The site on the ferric uptake regulation protein from Pseudomonadota poses a problem of mixed chemistry. An arginine-rich helix lies beside nonpolar side chains and a loop with exposed backbone, so a binder has to cover greasy surface while accommodating the charged and polar groups around it.

Target sequence: MRMTDQRRVIARVLQDASDHPDVDELYRRASTVDSNISISTVYRTVKLFEDAGIIEKHEFRDGRARYEPIPDEHHDHLIDVTSGDVIEFRNARIEALQEEIARELGYRIVDHRLELYAVPIDPKDKT

Starting minibinder, 76 residues: SAAEEDRAQDEIIAEFGAYINSPRTTPRQKRLARKGRMTYILGKLSERQMRELFRGLQTGSQAAQDAFEAFLKALQ

Modelled complex:
């Protein structure tokens, strides 16, 4: 199989992901589509895509790098510490408050990162 | 050939990267270039289509950017 074919599979897995997979998860999903894809191919492809600015790398507290396509709009992350799930959100009230605080301190915000580490309020059995 | 297609993809990825990282490229041009590059990597555009769209994007005209965006949306 051509290198472009394997890159296409990995790119589609990243595009279709509703979560923020790490390399091991990308490999598991990609190898389901094409069993000839090796984990070394996934590492090389992810690095190529990151260096080219095709995807973003996020290093969260769990020590594993996670990846997503470069987003069209800014969003923040909430991490469920029990499952490892990453939930994307954006809230204008939070952003307005951030700007207000920065202005009170004499600053304009040029960028920010907000990561919330949380547990579900009402955990339910998952079957 | 497969080797020629792999080399062409590498060249397009690098060319778009240079364009996206240029200080003269506007935020909109960068976003459109990223979307076009991903569409190409996913196999939804030929090399020829991608280079034609890229040349149009580089002109900086509003009409070229609007056409590029509309074309990419139609492929989704």

In the starting design, the binder's first helix faces target Arg2, Met3, Thr4 and Arg7, while its second reaches target Ala11, Arg12, Phe49, Ile54 and Asp72, among others. Each step makes one mutation in the parent, the best design so far. All structures and binding effects here are computed, and none has been checked by experiment.

## Step 1: Position 13

What happens on mutating isoleucine 13 to glutamate in the binder's first helix?

Result: Predicted affinity decreases sharply, and the starting design remains the parent. Ile13 lies in light contact with target Arg7, Leu48, Ala52 and Ile54, whereas the glutamate variant cannot be placed reliably on the target. Despite the nearby arginine, these surroundings are mostly nonpolar, so a carboxylate probably loses water there without enough compensation.

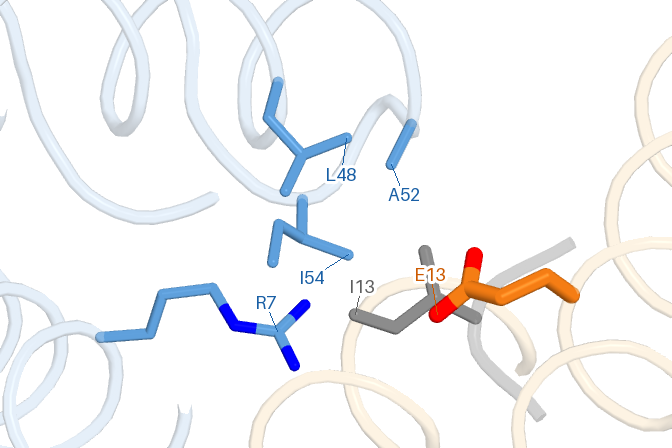
Isoleucine 13 (gray) to glutamate (orange), with target Arg7, Leu48, Ala52 and Ile54 in blue. Each close-up shows one of several predicted models, with close polar atoms joined by dashes; a bond that most other predictions lack is treated as absent in the text.

## Step 2: Position 42

How does leucine 42 to tyrosine, in the binder's second helix, fare?

Result: The mutation is computed to be strongly unfavorable and is dropped. Leu42 rests against target Ala11 and Arg12, and its backbone hydrogen-bonds to Arg12. With tyrosine, no dependable binding arrangement emerges. A rigid aromatic ring may be too bulky to lie against this stretch of target helix.

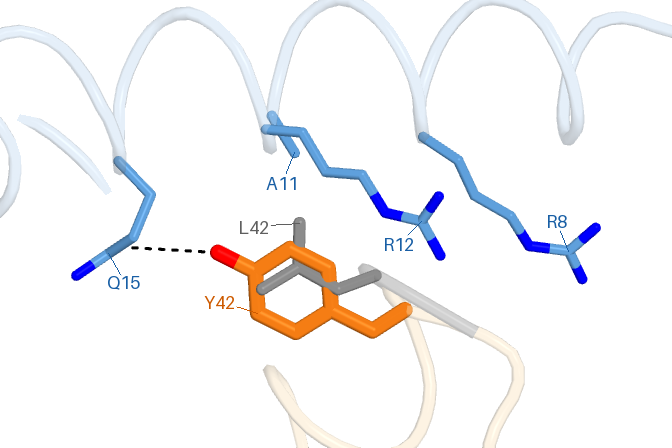
Leucine 42 to tyrosine, beside target Arg8, Ala11, Arg12 and Gln15.

## Step 3: Position 41

What does isoleucine 41 to valine do at the neighboring binder position?

Result: Predicted affinity decreases greatly, so Ile41 stays. It packs against target Phe49 in the parent, but the valine variant's position on the target is uncertain. Valine keeps the branching and is one carbon smaller, which suggests that reaching the aromatic ring takes the full length of isoleucine.

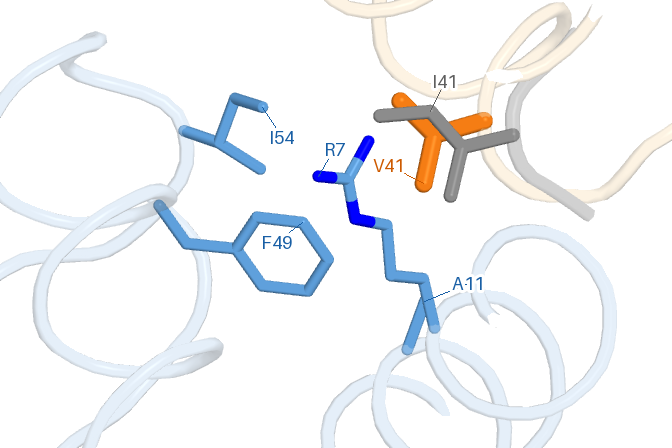
Isoleucine 41 to valine, with target Arg7, Ala11, Phe49 and Ile54.

## Step 4: Position 42

What follows from changing the binder's leucine 42 to tryptophan?

Result: This is computed to be highly unfavorable, and the parent is unchanged. Leucine's fit against target Ala11 and Arg12 gives way to a complex too uncertain to interpret. Taken with tyrosine, the outcome suggests that this parent has little room here for a large ring.

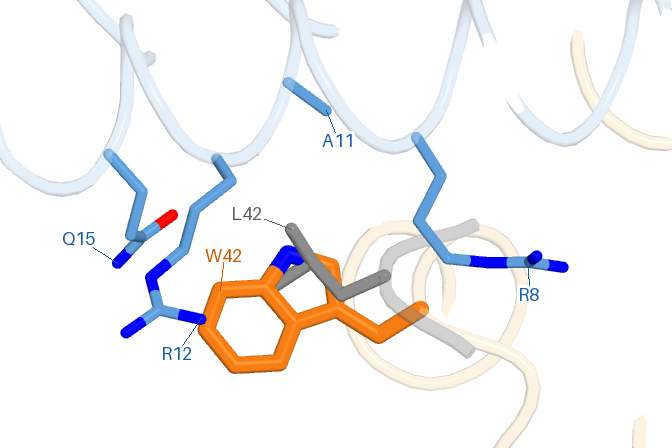
Leucine 42 to tryptophan, near target Arg8, Ala11, Arg12 and Gln15.

## Step 5: Position 16

How does the binder respond to phenylalanine 16 to valine in its first helix?

Result: Predicted affinity increases, and the Val16 variant becomes the parent. Neither side chain makes a lasting contact with the target, so the contacts do not explain the gain. A smaller residue might let the binder's helices settle differently against each other, but that is conjecture.

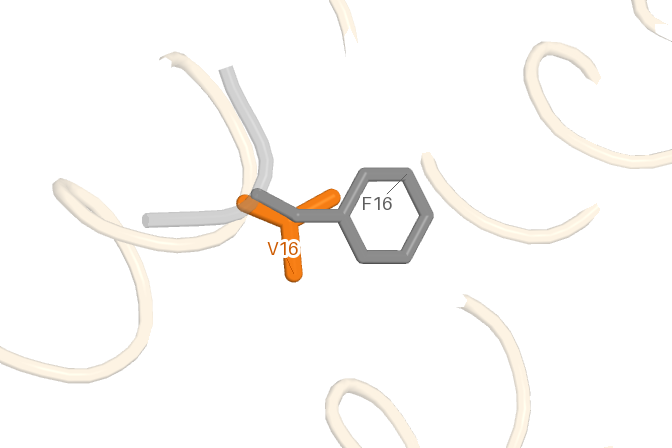
Phenylalanine 16 to valine, with no target residue close enough to be drawn.

## Step 6: Position 9

With Val16 in place, what is the effect of glutamine 9 to tryptophan in the binder's first helix?

Result: There is a large decrease in predicted affinity, and Gln9 is retained. Glutamine lies against target Thr4 and hydrogen-bonds to target Arg7. Tryptophan touches both and reaches target Phe49, but loses the hydrogen bond.

Other contacts shift too. Binder Ile41 leaves target Phe49 for Ile54 and gains a backbone hydrogen bond to target Arg8, while binder Asp6 loses target Met3 and gains a hydrogen bond to Thr4. The ring may be displacing Ile41 from its partner, a cost the new contacts apparently do not repay.

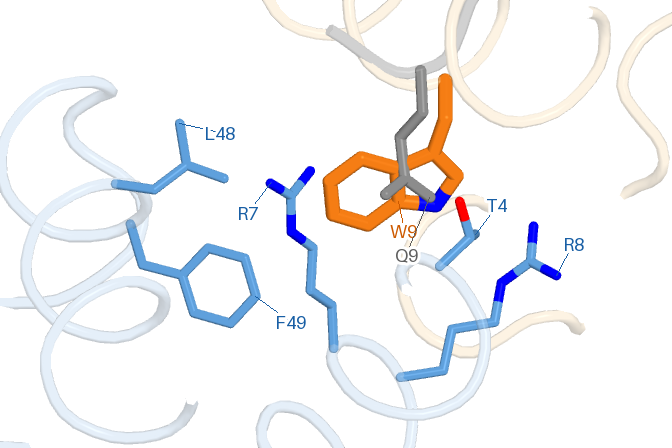
Glutamine 9 to tryptophan, among target Thr4, Arg7, Arg8, Leu48 and Phe49.

## Step 7: Position 9

What about glutamine 9 to methionine in the same parent?

Result: Methionine is computed to be unfavorable, though less so than tryptophan, and is not kept. It sits against target Thr4 and Arg7 but lacks the amide oxygen that accepts a hydrogen bond from arginine. In this parent, that loss may outweigh a new hydrogen bond from binder Asp6 to target Thr4 and new packing of binder Ile41 against target Ile54.

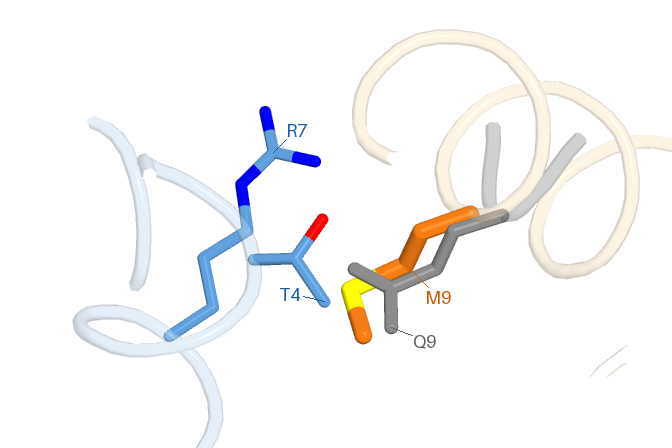
Glutamine 9 to methionine, with target Thr4 and Arg7.

## Step 8: Position 37

In the binder's second helix, what comes of arginine 37 to leucine?

Result: The mutation is computed to be favorable, and Leu37 joins Val16 in the parent. Arginine hydrogen-bonds to the backbone of target Ala52 and leans on target Ile54, and leucine keeps only the Ile54 contact. Elsewhere, binder Ile20 now meets target Gly53, and binder Asn21 and Arg34 hydrogen-bond to the backbones of target Asp51 and Gly53, respectively. A compact nonpolar side chain plausibly suits Ile54 better and lets neighboring binder residues close in on the loop.

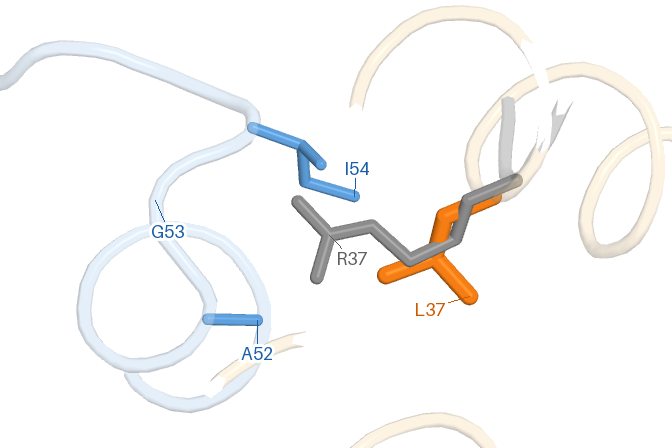
Arginine 37 to leucine, beside target Ala52, Gly53 and Ile54.

## Step 9: Position 9

How does glutamine 9 to methionine fare in the binder carrying Leu37?

Result: Predicted affinity is essentially unchanged, and the parent keeps Gln9. Methionine again touches target Thr4 and Arg7 without the hydrogen bond to Arg7, while binder Asp6 gains one to the Thr4 backbone. The penalty of step 7 thus depends on the parent. Perhaps the added contacts around target Gly53 make glutamine's bond less important.

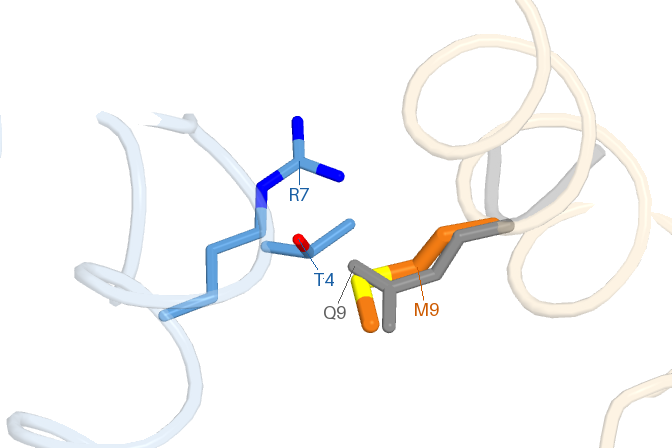
Glutamine 9 to methionine, next to target Thr4 and Arg7.

## Step 10: Position 42

What happens when leucine 42 to glutamate puts a charge on the binder's second helix?

Result: The change is computed to be neutral, so Leu42 stays. Glutamate keeps the contact with target Ala11 and replaces packing against Arg12 with a backbone hydrogen bond, forming no salt bridge. Binder Met38 gains contact with target Ala11 and Gln15, and binder Ile41 with target Arg7, which may offset the lost packing.

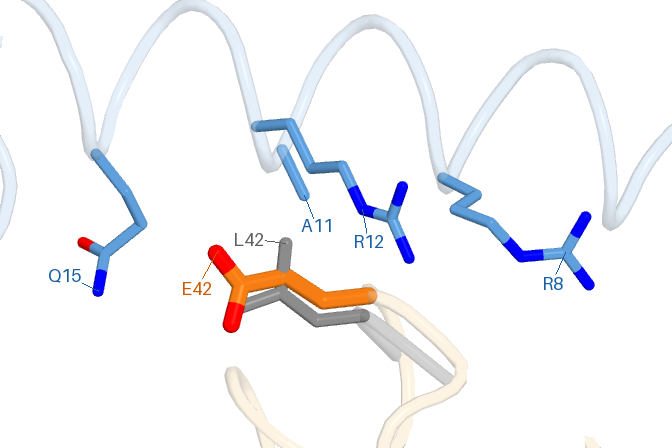
Leucine 42 to glutamate, with target Arg8, Ala11, Arg12 and Gln15.

## Step 11: Position 6

What does aspartate 6 to valine do near the start of the binder's first helix?

Result: Predicted affinity holds about level, and the parent stands. Aspartate forms a salt bridge with target Arg2 and touches Met3. Valine keeps only the Met3 contact, and binder Arg34 stops packing against target Gly53. The salt bridge seems to add little, as is common for ion pairs exposed to water.

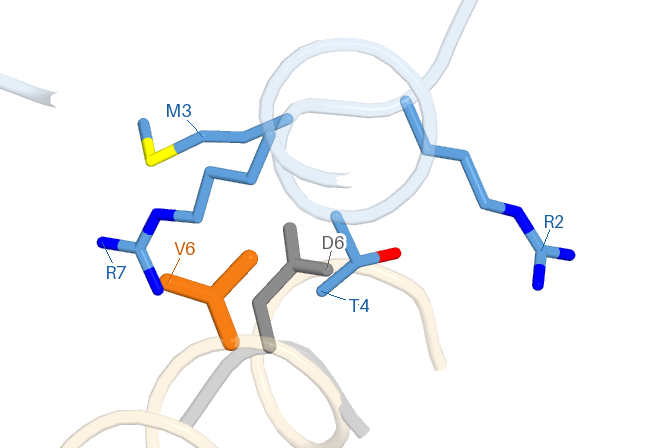
Aspartate 6 to valine, near target Arg2, Met3, Thr4 and Arg7.

## Step 12: Position 6

And aspartate 6 to glutamate, which lengthens the binder's acidic side chain?

Result: This is computed to make little difference and is not carried forward. Glutamate still touches target Met3, but its salt bridge goes to target Arg7 in place of Arg2. Trading one arginine for another appears to be an even exchange.

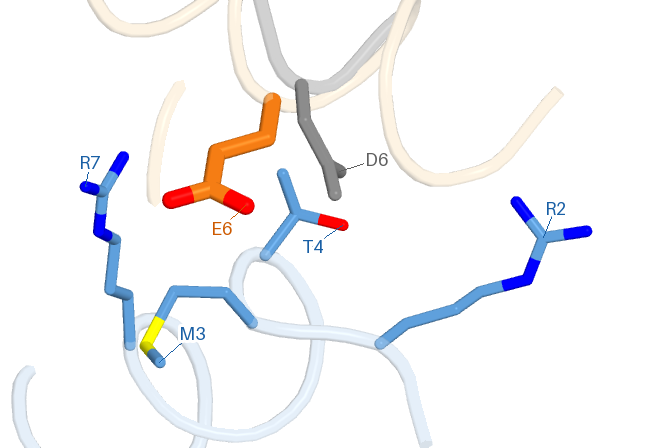
Aspartate 6 to glutamate, with target Arg2, Met3, Thr4 and Arg7.

## Step 13: Position 21

Farther along the binder's first helix, what is the effect of asparagine 21 to methionine?

Result: Predicted affinity barely moves, and Asn21 remains. The hydrogen bond to the backbone of target Asp51 is replaced by packing against target Ala52. The nonpolar contact may be worth about as much as the polar one.

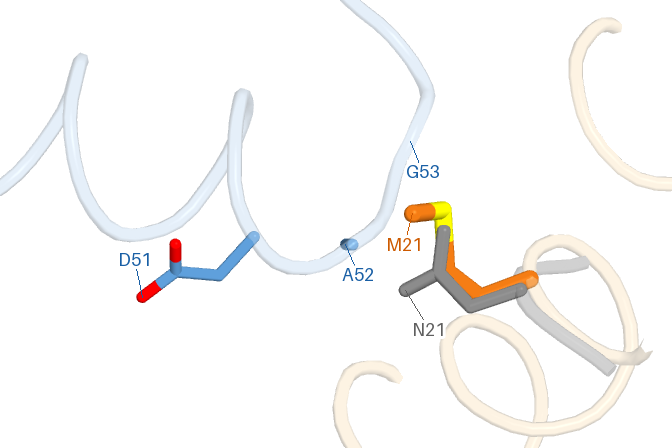
Asparagine 21 to methionine, beside target Asp51, Ala52 and Gly53.

## Step 14: Position 9

How does the binder respond to a shorter amide, glutamine 9 to asparagine?

Result: The computed effect is neutral, leaving Gln9 in place. Asparagine preserves both the contact with target Thr4 and the hydrogen bond to Arg7, and binder Asp6 adds a hydrogen bond to Thr4. Either amide seems long enough to reach the arginine.

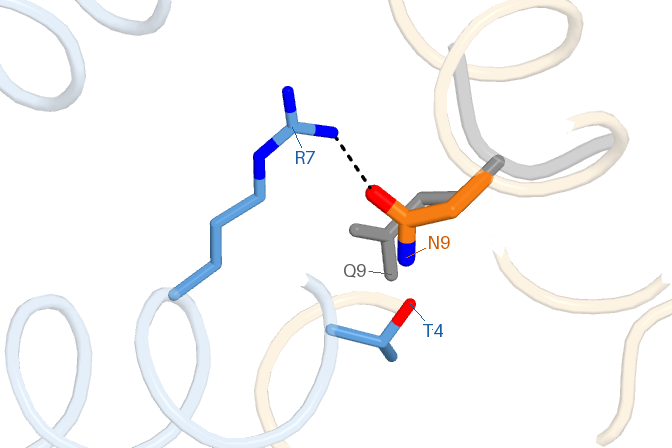
Glutamine 9 to asparagine, with target Thr4 and Arg7.

## Step 15: Position 42

What comes of changing the binder's leucine 42 to methionine?

Result: No clear change in predicted affinity follows, and the parent keeps leucine. Methionine covers target Ala11 and Arg12 as leucine does and extends to Gln15, while binder Ile41 picks up target Arg7. A flexible chain may adapt where rings cannot, although the aromatic variants come from an earlier parent.

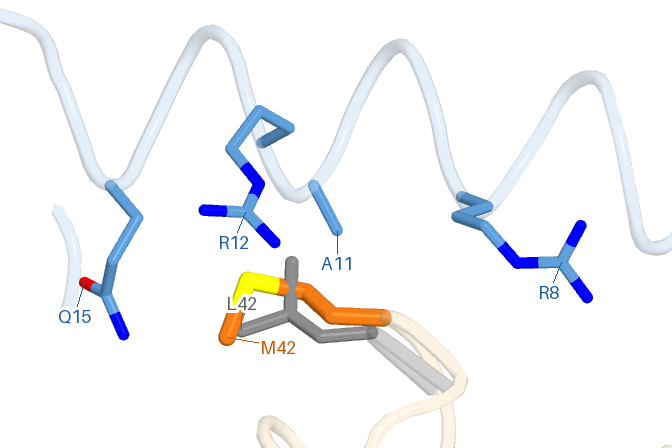
Leucine 42 to methionine, alongside target Arg8, Ala11, Arg12 and Gln15.

## Step 16: Position 20

What does isoleucine 20 to valine do in the binder's first helix?

Result: Predicted affinity stays about the same, and Ile20 is retained. Both side chains rest against target Gly53, so isoleucine's extra carbon appears unnecessary for this contact.

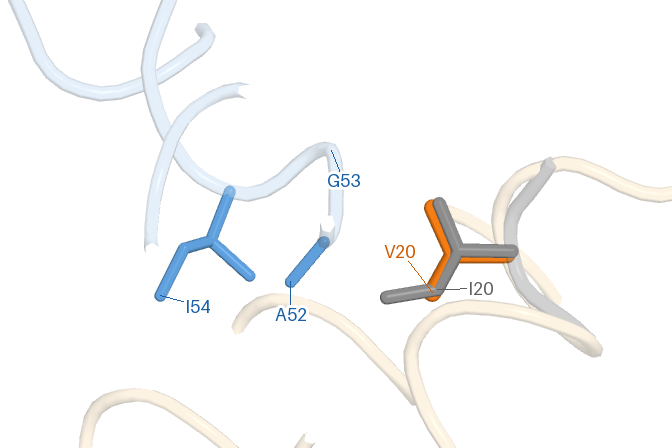
Isoleucine 20 to valine, near target Ala52, Gly53 and Ile54.

## The best design and what the target wants

The best design is the parent from step 8, combining phenylalanine 16 to valine with arginine 37 to leucine. Its predicted affinity is far higher than that of the start, and its interface is modeled with confidence.

Final sequence: SAAEEDRAQDEIIAEVGAYINSPRTTPRQKRLARKGLMTYILGKLSERQMRELFRGLQTGSQAAQDAFEAFLKALQ

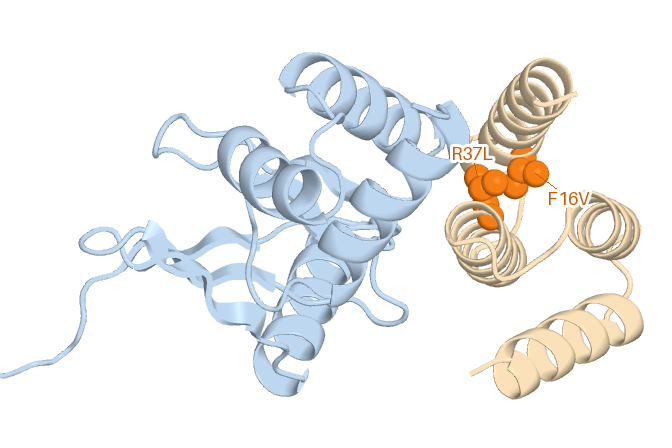
The whole final complex, with the target pale blue, the binder pale orange, and the changed side chains Val16 and Leu37 as orange spheres.

The predictions favor aliphatic side chains over the target's nonpolar surface: binder Ile13 on target Leu48, Leu37 and Met38 on target Ile54, Ile41 on target Phe49, and Leu42 on target Ala11 and Arg12. Away from direct contact, they prefer valine to phenylalanine at binder position 16.

Polar contacts complete the modeled interface. Binder Glu5 and Asp6 pair with target Arg2, Asp10 with target Arg7, and Lys35 with target Asp72, while binder Asn21 and Arg34 hydrogen-bond to the target backbone. At binder position 9, an amide that reaches target Arg7 is the safest choice, since methionine matches it only once Leu37 is present. In that background, binder positions 6, 20 and 21 tolerate the alternatives tried, and position 42 accepts methionine or glutamate, all without predicted gain.

The predictions argue against a negative charge at binder position 13, a shorter side chain at 41, large aromatic rings at 9 or 42, and arginine in place of leucine at 37. Overall, they favor well-fitted aliphatic packing, bordered by polar groups matched to the target's arginines and backbone.